# Refining a nanobody against an Aha1-like domain

The starting design is a 120-residue nanobody modelled on the Activator of Hsp90 ATPase homologue 1/2-like C-terminal domain-containing protein from Acidimicrobiia. All structures and binding effects here are model predictions, with nothing measured at the bench.

Target sequence: MHDDQNGEVTESNGRRVLRFVRRFPAAPTEVWSAITEPERMARWAYPGTIELRVGGAVRFDYGEQGEGNGVVLACVEHSLLEYEWGEGSDQWHIRYELVDDGEGGTVLTFDHFLPDPSNAEFAAGWHWHLERLGEIVVGRETADVQSDDRFLALMEMYSSR

Starting nanobody: EVQLAESGGGLVEPGGSLRLSCAASGRDIRVYEMGWGRQAPGKQRELVATIDFRGTADYVDSVKGRFTISRDNAKNTVYLQMNSLKPEDTAVYYCNARDLQYTRPGGDSWGQGTQVTVSS

The predicted pose of the binder on its target:
């Protein structure tokens, strides 16, 4: 049986994309809050701000590693958020689509377009981040040590495919 | 945030050997690709050896067969064994860690460096 939490490389409009489809037992408004509010984003990904409109600024704070700057490409409140950040060959481009599942939950489609969607490190990284997002949206906390072992298992899984 | 501390540099004659150590703290190196870079006077820093999470090493041509990178995850430490040293190996050597939890640009960390001088 295929694990529906795993990322798969597919095509969208002739572009390769790394796609995850995730189901959360939280409403789209709750998931939207987790992917857009700075304090919540910091708990599963990076500290940062997103101006929620097309052309809005995206800014991530990597601490001593610097900062990421970008722009919102699409934004429909509680439904669609697409943005890019970074520069040149190290530019990142992702898209979130949230759909109400009719049972109080959300189906998230997460797409990674850039950099190279077939890279196993990006697949393992997003899988790991999306697991943490899943904990945040139901009000649970995550442990760093358990997180490292889980990430390495995901690296093994995606690297052997 | 991983912190890296290099040691083992020094002055050595051509043909000699040195072993560099990089002690990491703050994070478990298992989640990093580790490496060694070097910067010679007047040149840009270059990675010369890397070792992935599985222990697979890769080297630039100028050091293949002479340098060996290894990692000891239990000690949170990375080594560079440098044999058959040449004057052109003279440089400051830096430990490098690239974060494998990879959803952002520019995840590298570098140590402060240790001087290696090869003089006849």
């Amino acid at each position: 049986m295929h694990d529906d939490q795993n990322g798969e490389v597919t095509e969208s409009n002739g572009r390769r994309v790394l796609r995850f489809v995730r189901r959360f037992p939280a409403a789209p408004t709750e998931v939207w809050s987790a992917i857009t509010e700075p304090e919540r984003m910091a708990r599963w990904a990076y500290p940062g701000t997103i101006e929620l409109r097309v052309g809005g600024a995206v800014r991530f704070d990597y601490g001593e590693q610097g900062e990421g700057n970008g722009v919102v490409l699409a934004c429909v409140e509680h439904s669609l958020l697409e943005y890019e950040w970074g520069e040149g060959s190290d530019q990142w481009h992702i898209r979130y689509e949230l759909v109400d599942d009719g049972e109080g939950g959300t189906v998230l489609t997460f797409d990674h377009f850039l950099p190279d969607p077939s890279n196993a490190e990006f697949a393992a990284g997003w899988h790991w981040h999306l697991e943490r997002l899943g904990e945040i949206v139901v009000g649970r906390e995550t442990a760093d040590v358990q997180s490292d072992d889980r990430f390495l298992a995901l690296m093994e899984m995606y690297s052997s495919r | 945030e991983v912190q890296l501390a290099e040691s083992g540099g020094g002055l050595v004659e051509p043909g000699g050997s040195l072993r560099l150590s990089c002690a990491a703290s703050g994070r478990d190196i298992r989640v990093y690709e580790m490496g060694w870079g070097r910067q010679a006077p007047g040149k840009q820093r270059e990675l010369v050896a890397t070792i992935d999470f599985r222990g697979t090493a890769d080297y630039v041509d100028s050091v293949k067969g002479r340098f060996t990178i290894s990692r000891d995850n239990a000690k949170n430490t990375v080594y560079l064994q440098m044999n058959s040293l040449k004057p052109e190996d003279t440089a400051v050597y830096y430990c490098n860690a690239r974060d494998l939890q990879y959803t952002r640009p520019g995840g590298d960390s570098w140590g402060q460096g240790t001087q290696v001088t090869v003089s006849s």

Residues are numbered sequentially along each chain, without an antibody numbering scheme.

The nanobody's CDR1 and CDR2 loops lie along an acidic helix. Binder R27, R30 and R54 form salt bridges with target D148, D149 and E156, respectively, while binder V31 and F53 cover nonpolar parts of that helix. In CDR3, R98 pairs with target E121, and L100 and Q101 meet target F151. Binder T103, R104 and P105 rest against an aromatic patch that includes target Y46, Y62, W85, W92, W126 and H129.

Each candidate is made from the best design so far and compared with it.

## 1. Y102R + D108P

Binder Y102 has no consistent partner, and D108 only grazes target Q65. Predicted affinity is essentially unchanged, so the starting design stays.

R102 settles against target E121 and F122, while P108 makes no lasting contact. Nearby, binder R104 leaves target Y46 and Y62, and binder P105 leaves target W85. These losses may cancel the new contacts.

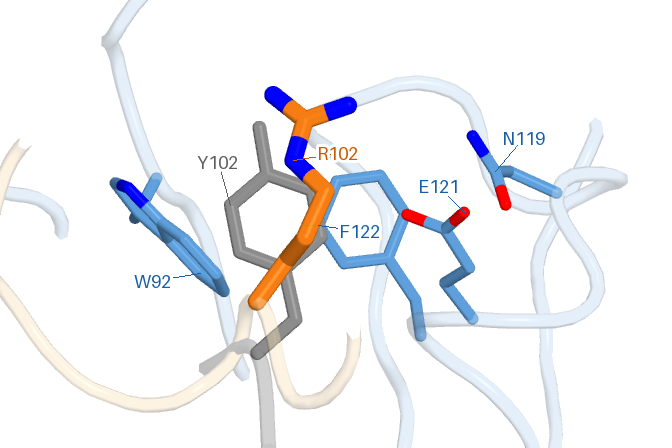
Y102R, with the old side chain gray, the new one orange, and target W92, N119, E121 and F122 blue. In every panel, a dashed line is a polar contact in that particular model; the text counts only contacts that most of the models share.

## 2. Q101W + R104Y

Binder Q101 lies against target W128 and F151, and R104 against target Y46 and Y62. The candidate ranks far lower and is dropped.

The model cannot place this nanobody reliably, so there are no new contacts to interpret. Tryptophan may be too bulky for the glutamine's space, but either mutation could be responsible.

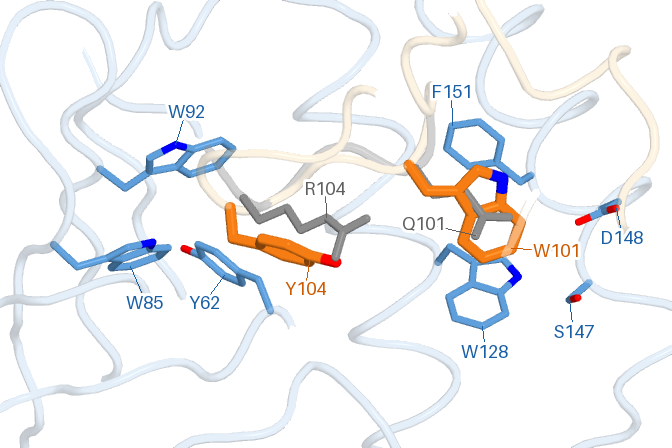
Q101W + R104Y, with target Y62, W85, W128 and F151.

## 3. D28Q + G106L

Binder D28 brushes target D148, and G106 lightly touches target Q65 and D90. The pair is computed to be unfavorable and is set aside.

Neither replacement finds a steady partner, so the contacts explain little. Leucine may restrict a backbone turn that glycine permits.

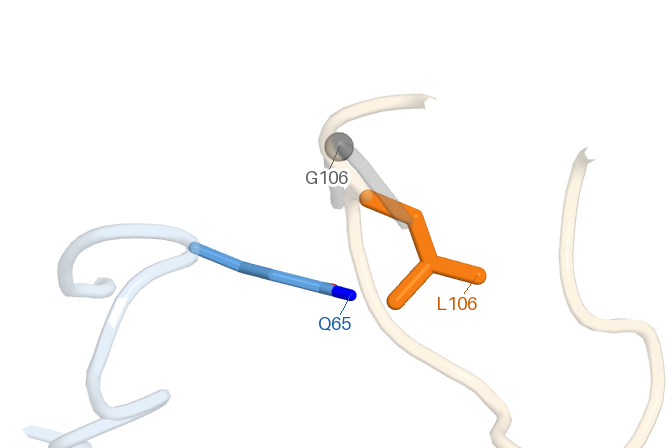
G106L, with target Q65.

## 4. L100S + Y102W

Binder L100 rests on target E121 and F151, whereas Y102 has no regular contact. Predicted affinity falls sharply, and the starting design remains in place.

No dependable binding geometry emerges. Serine would give up leucine's nonpolar cover of target F151, a plausible cost, although this candidate cannot separate the mutations.

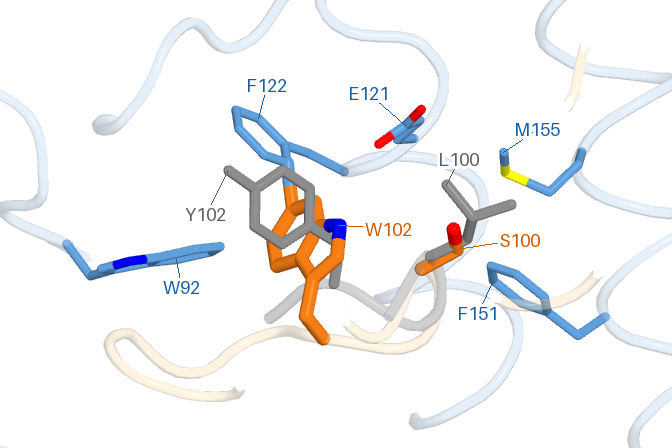
L100S + Y102W, with target W92, E121, F122 and F151.

## 5. F53W + G107R

Binder F53 covers target M155 and E156, and G107 skims target Q65. Predicted affinity rises, making this the best design so far.

W53 meets the same partners with a larger ring system. R107 adds a salt bridge to target E121, and binder R104 gains a hydrogen bond to target Q65. Broader packing and better charge pairing may both contribute.

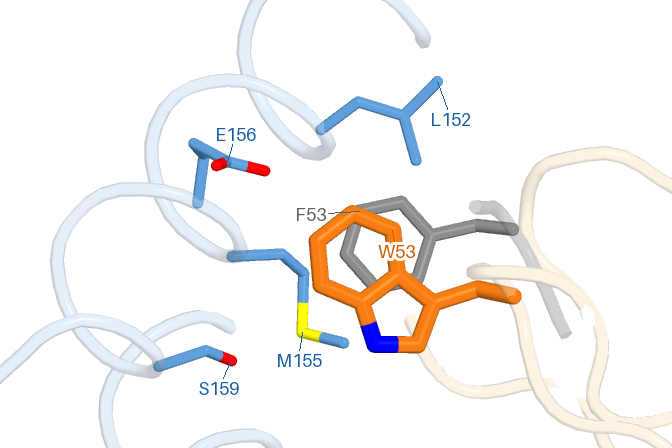
F53W, with target L152, M155, E156 and S159.

## 6. Y102W + S109G

In the updated design, binder Y102 contacts target W128 and H129, while S109 just reaches target Q65. The candidate ranks higher, and both mutations carry forward.

W102 lies against target Y46 and H129, and G109 has no stable partner. The larger ring may suit this aromatic patch, or glycine may relax the loop. Because Y102W is tolerated here, L100S becomes the likelier culprit in candidate 4, though the backgrounds differ.

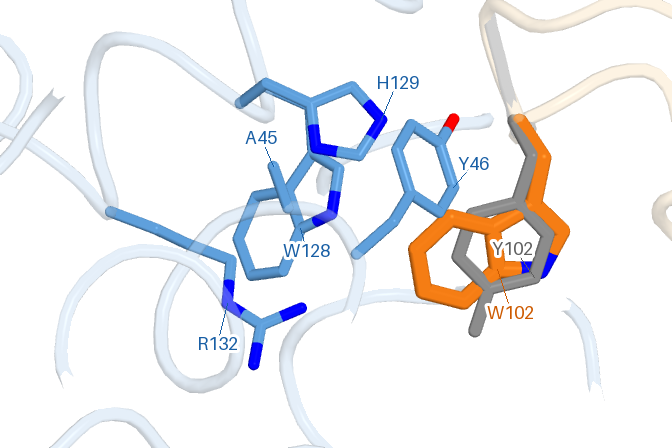
Y102W, with target Y46, W128 and H129.

## 7. W102V + T103P

Binder W102 touches target Y46 and H129. Binder T103 sits among target W92, G125, W126 and H129, with a hydrogen bond to H129 and a backbone hydrogen bond to Y46. The result is a predicted gain, and this becomes the best design so far.

V102 only brushes target H129. P103 stays against target W92, W126 and H129 without either hydrogen bond. The contacts alone do not explain the gain, but proline may stiffen the loop in a suitable shape while presenting a nonpolar ring to the aromatics.

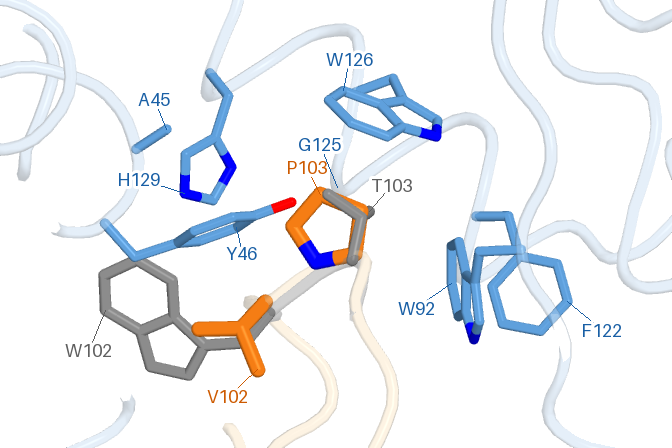
W102V + T103P, with target Y46, W92, W126 and H129.

## 8. P105A + G109M

Binder P105 nestles against target W85, G86 and W92, while G109 now grazes target Q65. A large predicted loss follows, and neither mutation is kept.

A105 makes only glancing contact with target Y62, and binder G106 loses its backbone hydrogen bond to target D90. M109 reaches target E64 and Q65, but this apparently cannot replace proline's fit against the tryptophans.

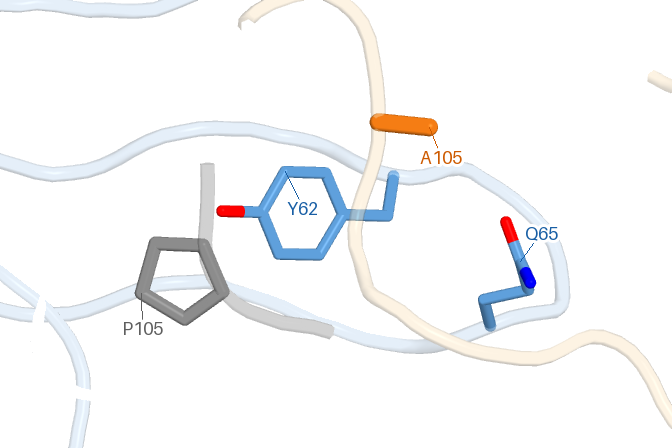
P105A, with the old binder overlaid on the new pose beside target Y62 and Q65.

## 9. W53F + P103T

These mutations restore two starting residues. Binder W53 covers target M155 and E156, and P103 meets target W92, W126 and H129. Predicted affinity falls, so W53 and P103 stay.

F53 keeps the same partners, and T103 regains contact with target G125 and the backbone hydrogen bond to target Y46. More contacts need not mean higher predicted affinity. Ring size at 53, rigidity at 103, or both may matter more.

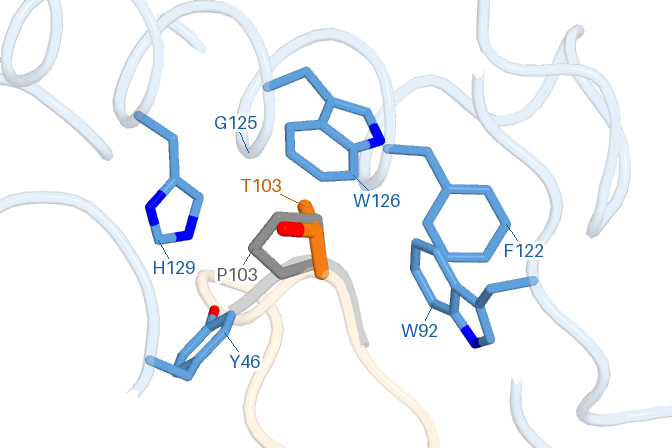
P103T, with target Y46, W92, G125, W126 and H129.

## 10. L100K + R107Y

Binder L100 contacts target E121 and F151, and R107 pairs with the same glutamate. This combination is computed to be strongly unfavorable and is discarded.

K100 leaves target F151 and hardly reaches E121 or F122, while Y107 merely skims target Q65. Binder R98 also loses its salt bridge, leaving target E121 without either arginine partner. The lost charge pairing and nonpolar cover probably both hurt.

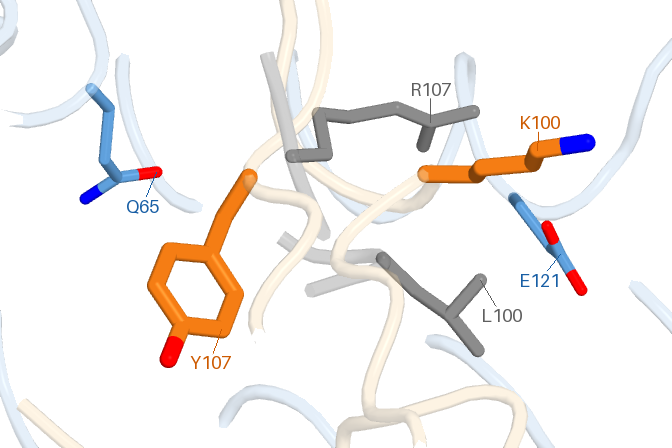
L100K + R107Y, with the old binder overlaid on the new pose beside target Q65 and E121.

## 11. R54T + P105Y

Binder R54 forms a salt bridge with target E156, and P105 fits against target W85, G86 and W92. Predicted affinity falls steeply, leaving the best design so far unchanged.

T54 has no lasting partner, Y105 lies against target Y62 instead, and binder P103 loses target H129. Both a smaller and a larger residue at 105 have now left proline's site, suggesting that its shape matters. The missing salt bridge may add to the cost.

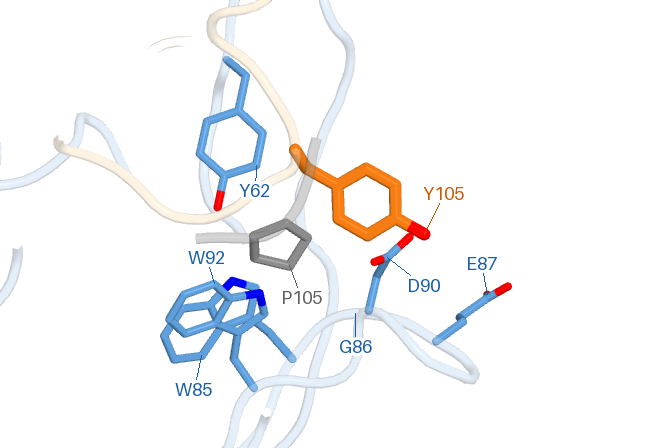
P105Y, with target Y62, W85, G86 and W92.

## 12. D28R + W53V

Binder D28 sits near the similarly charged target D148, and W53 spans target M155 and E156. The candidate ranks lower and is not retained.

R28 removes the like-charge pairing but forms no salt bridge. V53 contacts target L152 instead, and binder R98 loses its bridge to target E121. As with candidate 9, the result is consistent with a preference for a broad ring at 53.

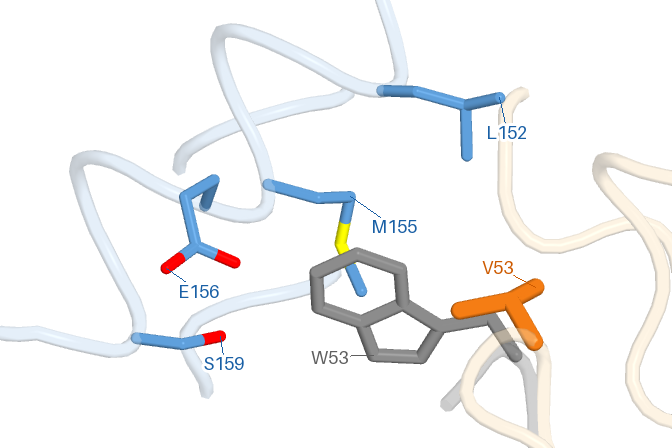
W53V, with target L152, M155 and E156.

## 13. R98H + R104Y

Binder R98 pairs with target E121, and R104 lies along target Y46 and Y62. The predicted loss is large, so both arginines stay.

H98 scarcely reaches target E121. Y104 keeps its predecessor's partners and adds target W85, but binder P105 loses target G86, and binder G106 loses its bond to target D90. Tyrosine may disturb the neighboring turn, compounding the loss of the salt bridge.

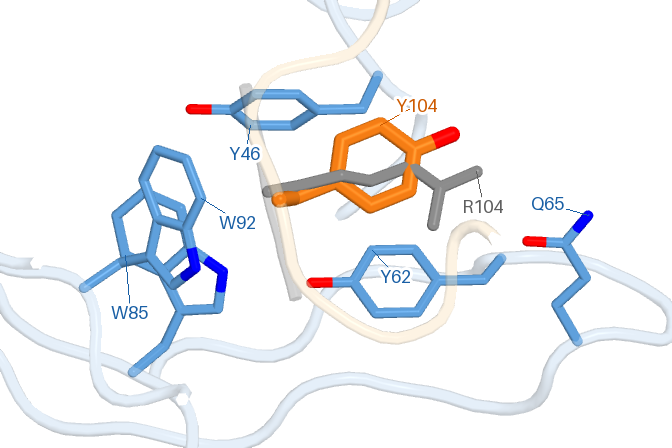
R104Y, with target Y46, Y62 and W85.

## 14. R98H + R107H

Both binder arginines form salt bridges with target E121. Replacing them is computed to be unfavorable, and the mutations are dropped.

H98 hydrogen-bonds to target E121, while H107 only grazes target Q65, W92 and E121. Shorter and mostly uncharged, histidine probably suits this acid less well. The loss is milder than in candidate 13, which shares R98H, hinting that R104Y carries its own cost.

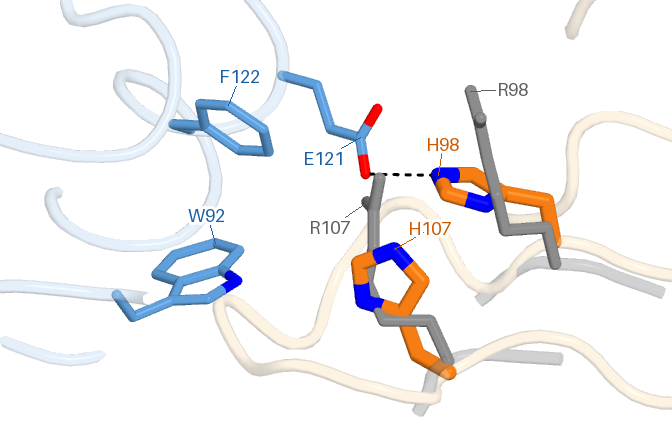
R98H + R107H, with target W92, E121 and F122.

## 15. R30N + L100V

Binder R30 pairs with target D149 and leans on L152, while binder L100 meets target E121 and F151. Predicted affinity falls, and neither mutation carries forward.

N30 loses the salt bridge and keeps only a light touch on target L152. V100 retains leucine's partners. The lost charge is the more visible explanation, although the shorter valine may also fit less closely.

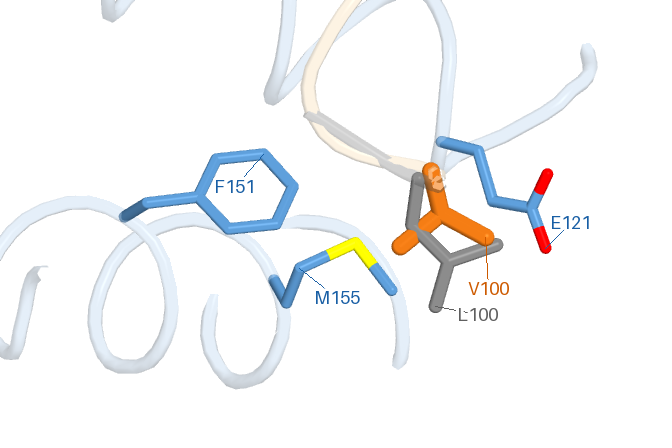
L100V, with target E121, F151 and M155.

## 16. P103G + G106S

Binder P103 rests against target W92, W126 and H129, and G106 makes a backbone hydrogen bond to target D90. The candidate ranks much lower and is set aside.

The nanobody shifts on the target. G103 forms backbone hydrogen bonds with target Y62 and W85, binder V102 moves onto target W92, F122 and G125, and S106 only brushes target Q65. Loosening one position while restricting another probably reshapes the loop.

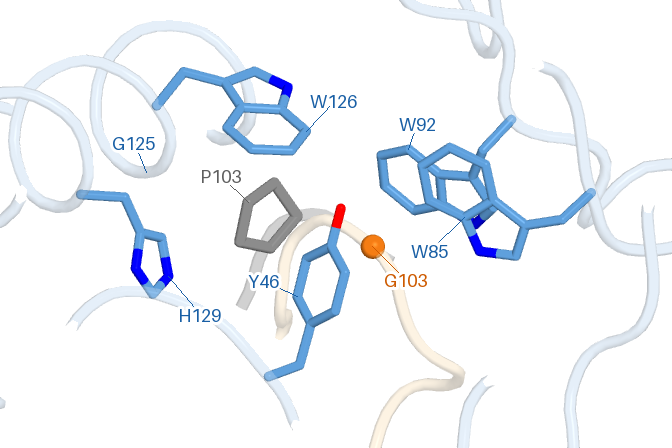
P103G, with target Y46, W85, W92, W126 and H129.

## What the predictions favor

Candidate 7 is the overall best and ranks far higher than the start. It carries F53W + Y102V + T103P + G107R + S109G, and its interface is modelled with confidence.

Final nanobody: EVQLAESGGGLVEPGGSLRLSCAASGRDIRVYEMGWGRQAPGKQRELVATIDWRGTADYVDSVKGRFTISRDNAKNTVYLQMNSLKPEDTAVYYCNARDLQVPRPGRDGWGQGTQVTVSS

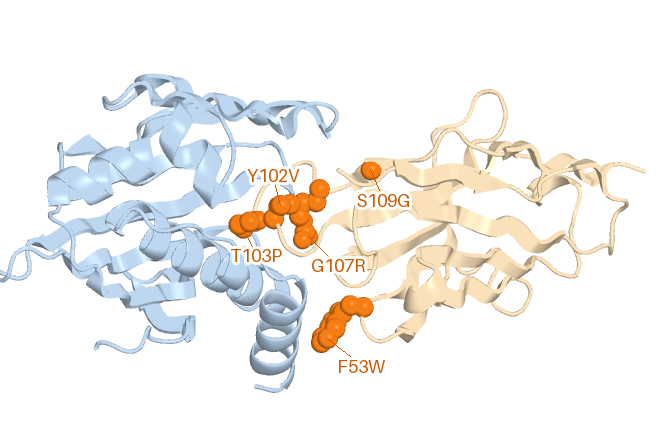
The final complex, with the target pale blue, the binder pale orange, and side chains that differ from the start as orange spheres.

Because mutations come in pairs, preferences at single positions remain inferences. Along the target's acidic helix, the predictions favor long, positive side chains: binder R27, R30 and R54 face target D148, D149 and E156, although R27 is never varied. Target E121 appears best served by arginines at both 98 and 107.

The nonpolar surface beside these acids favors a broad ring at binder 53, over target M155, and leucine at 100, against target F151, supported by binder V31 and Q101. The aromatic patch seems to reward loop shape, with prolines at 103 and 105, arginine at 104 and glycine at 106. Binder position 102 is more permissive.

The predictions argue against neutralizing the bridging arginines, shrinking 53, making 100 polar, introducing aromatic rings at 101, 104 or 105, or replacing the prolines and glycine that shape the CDR3 tip, even when a substitute makes new contacts.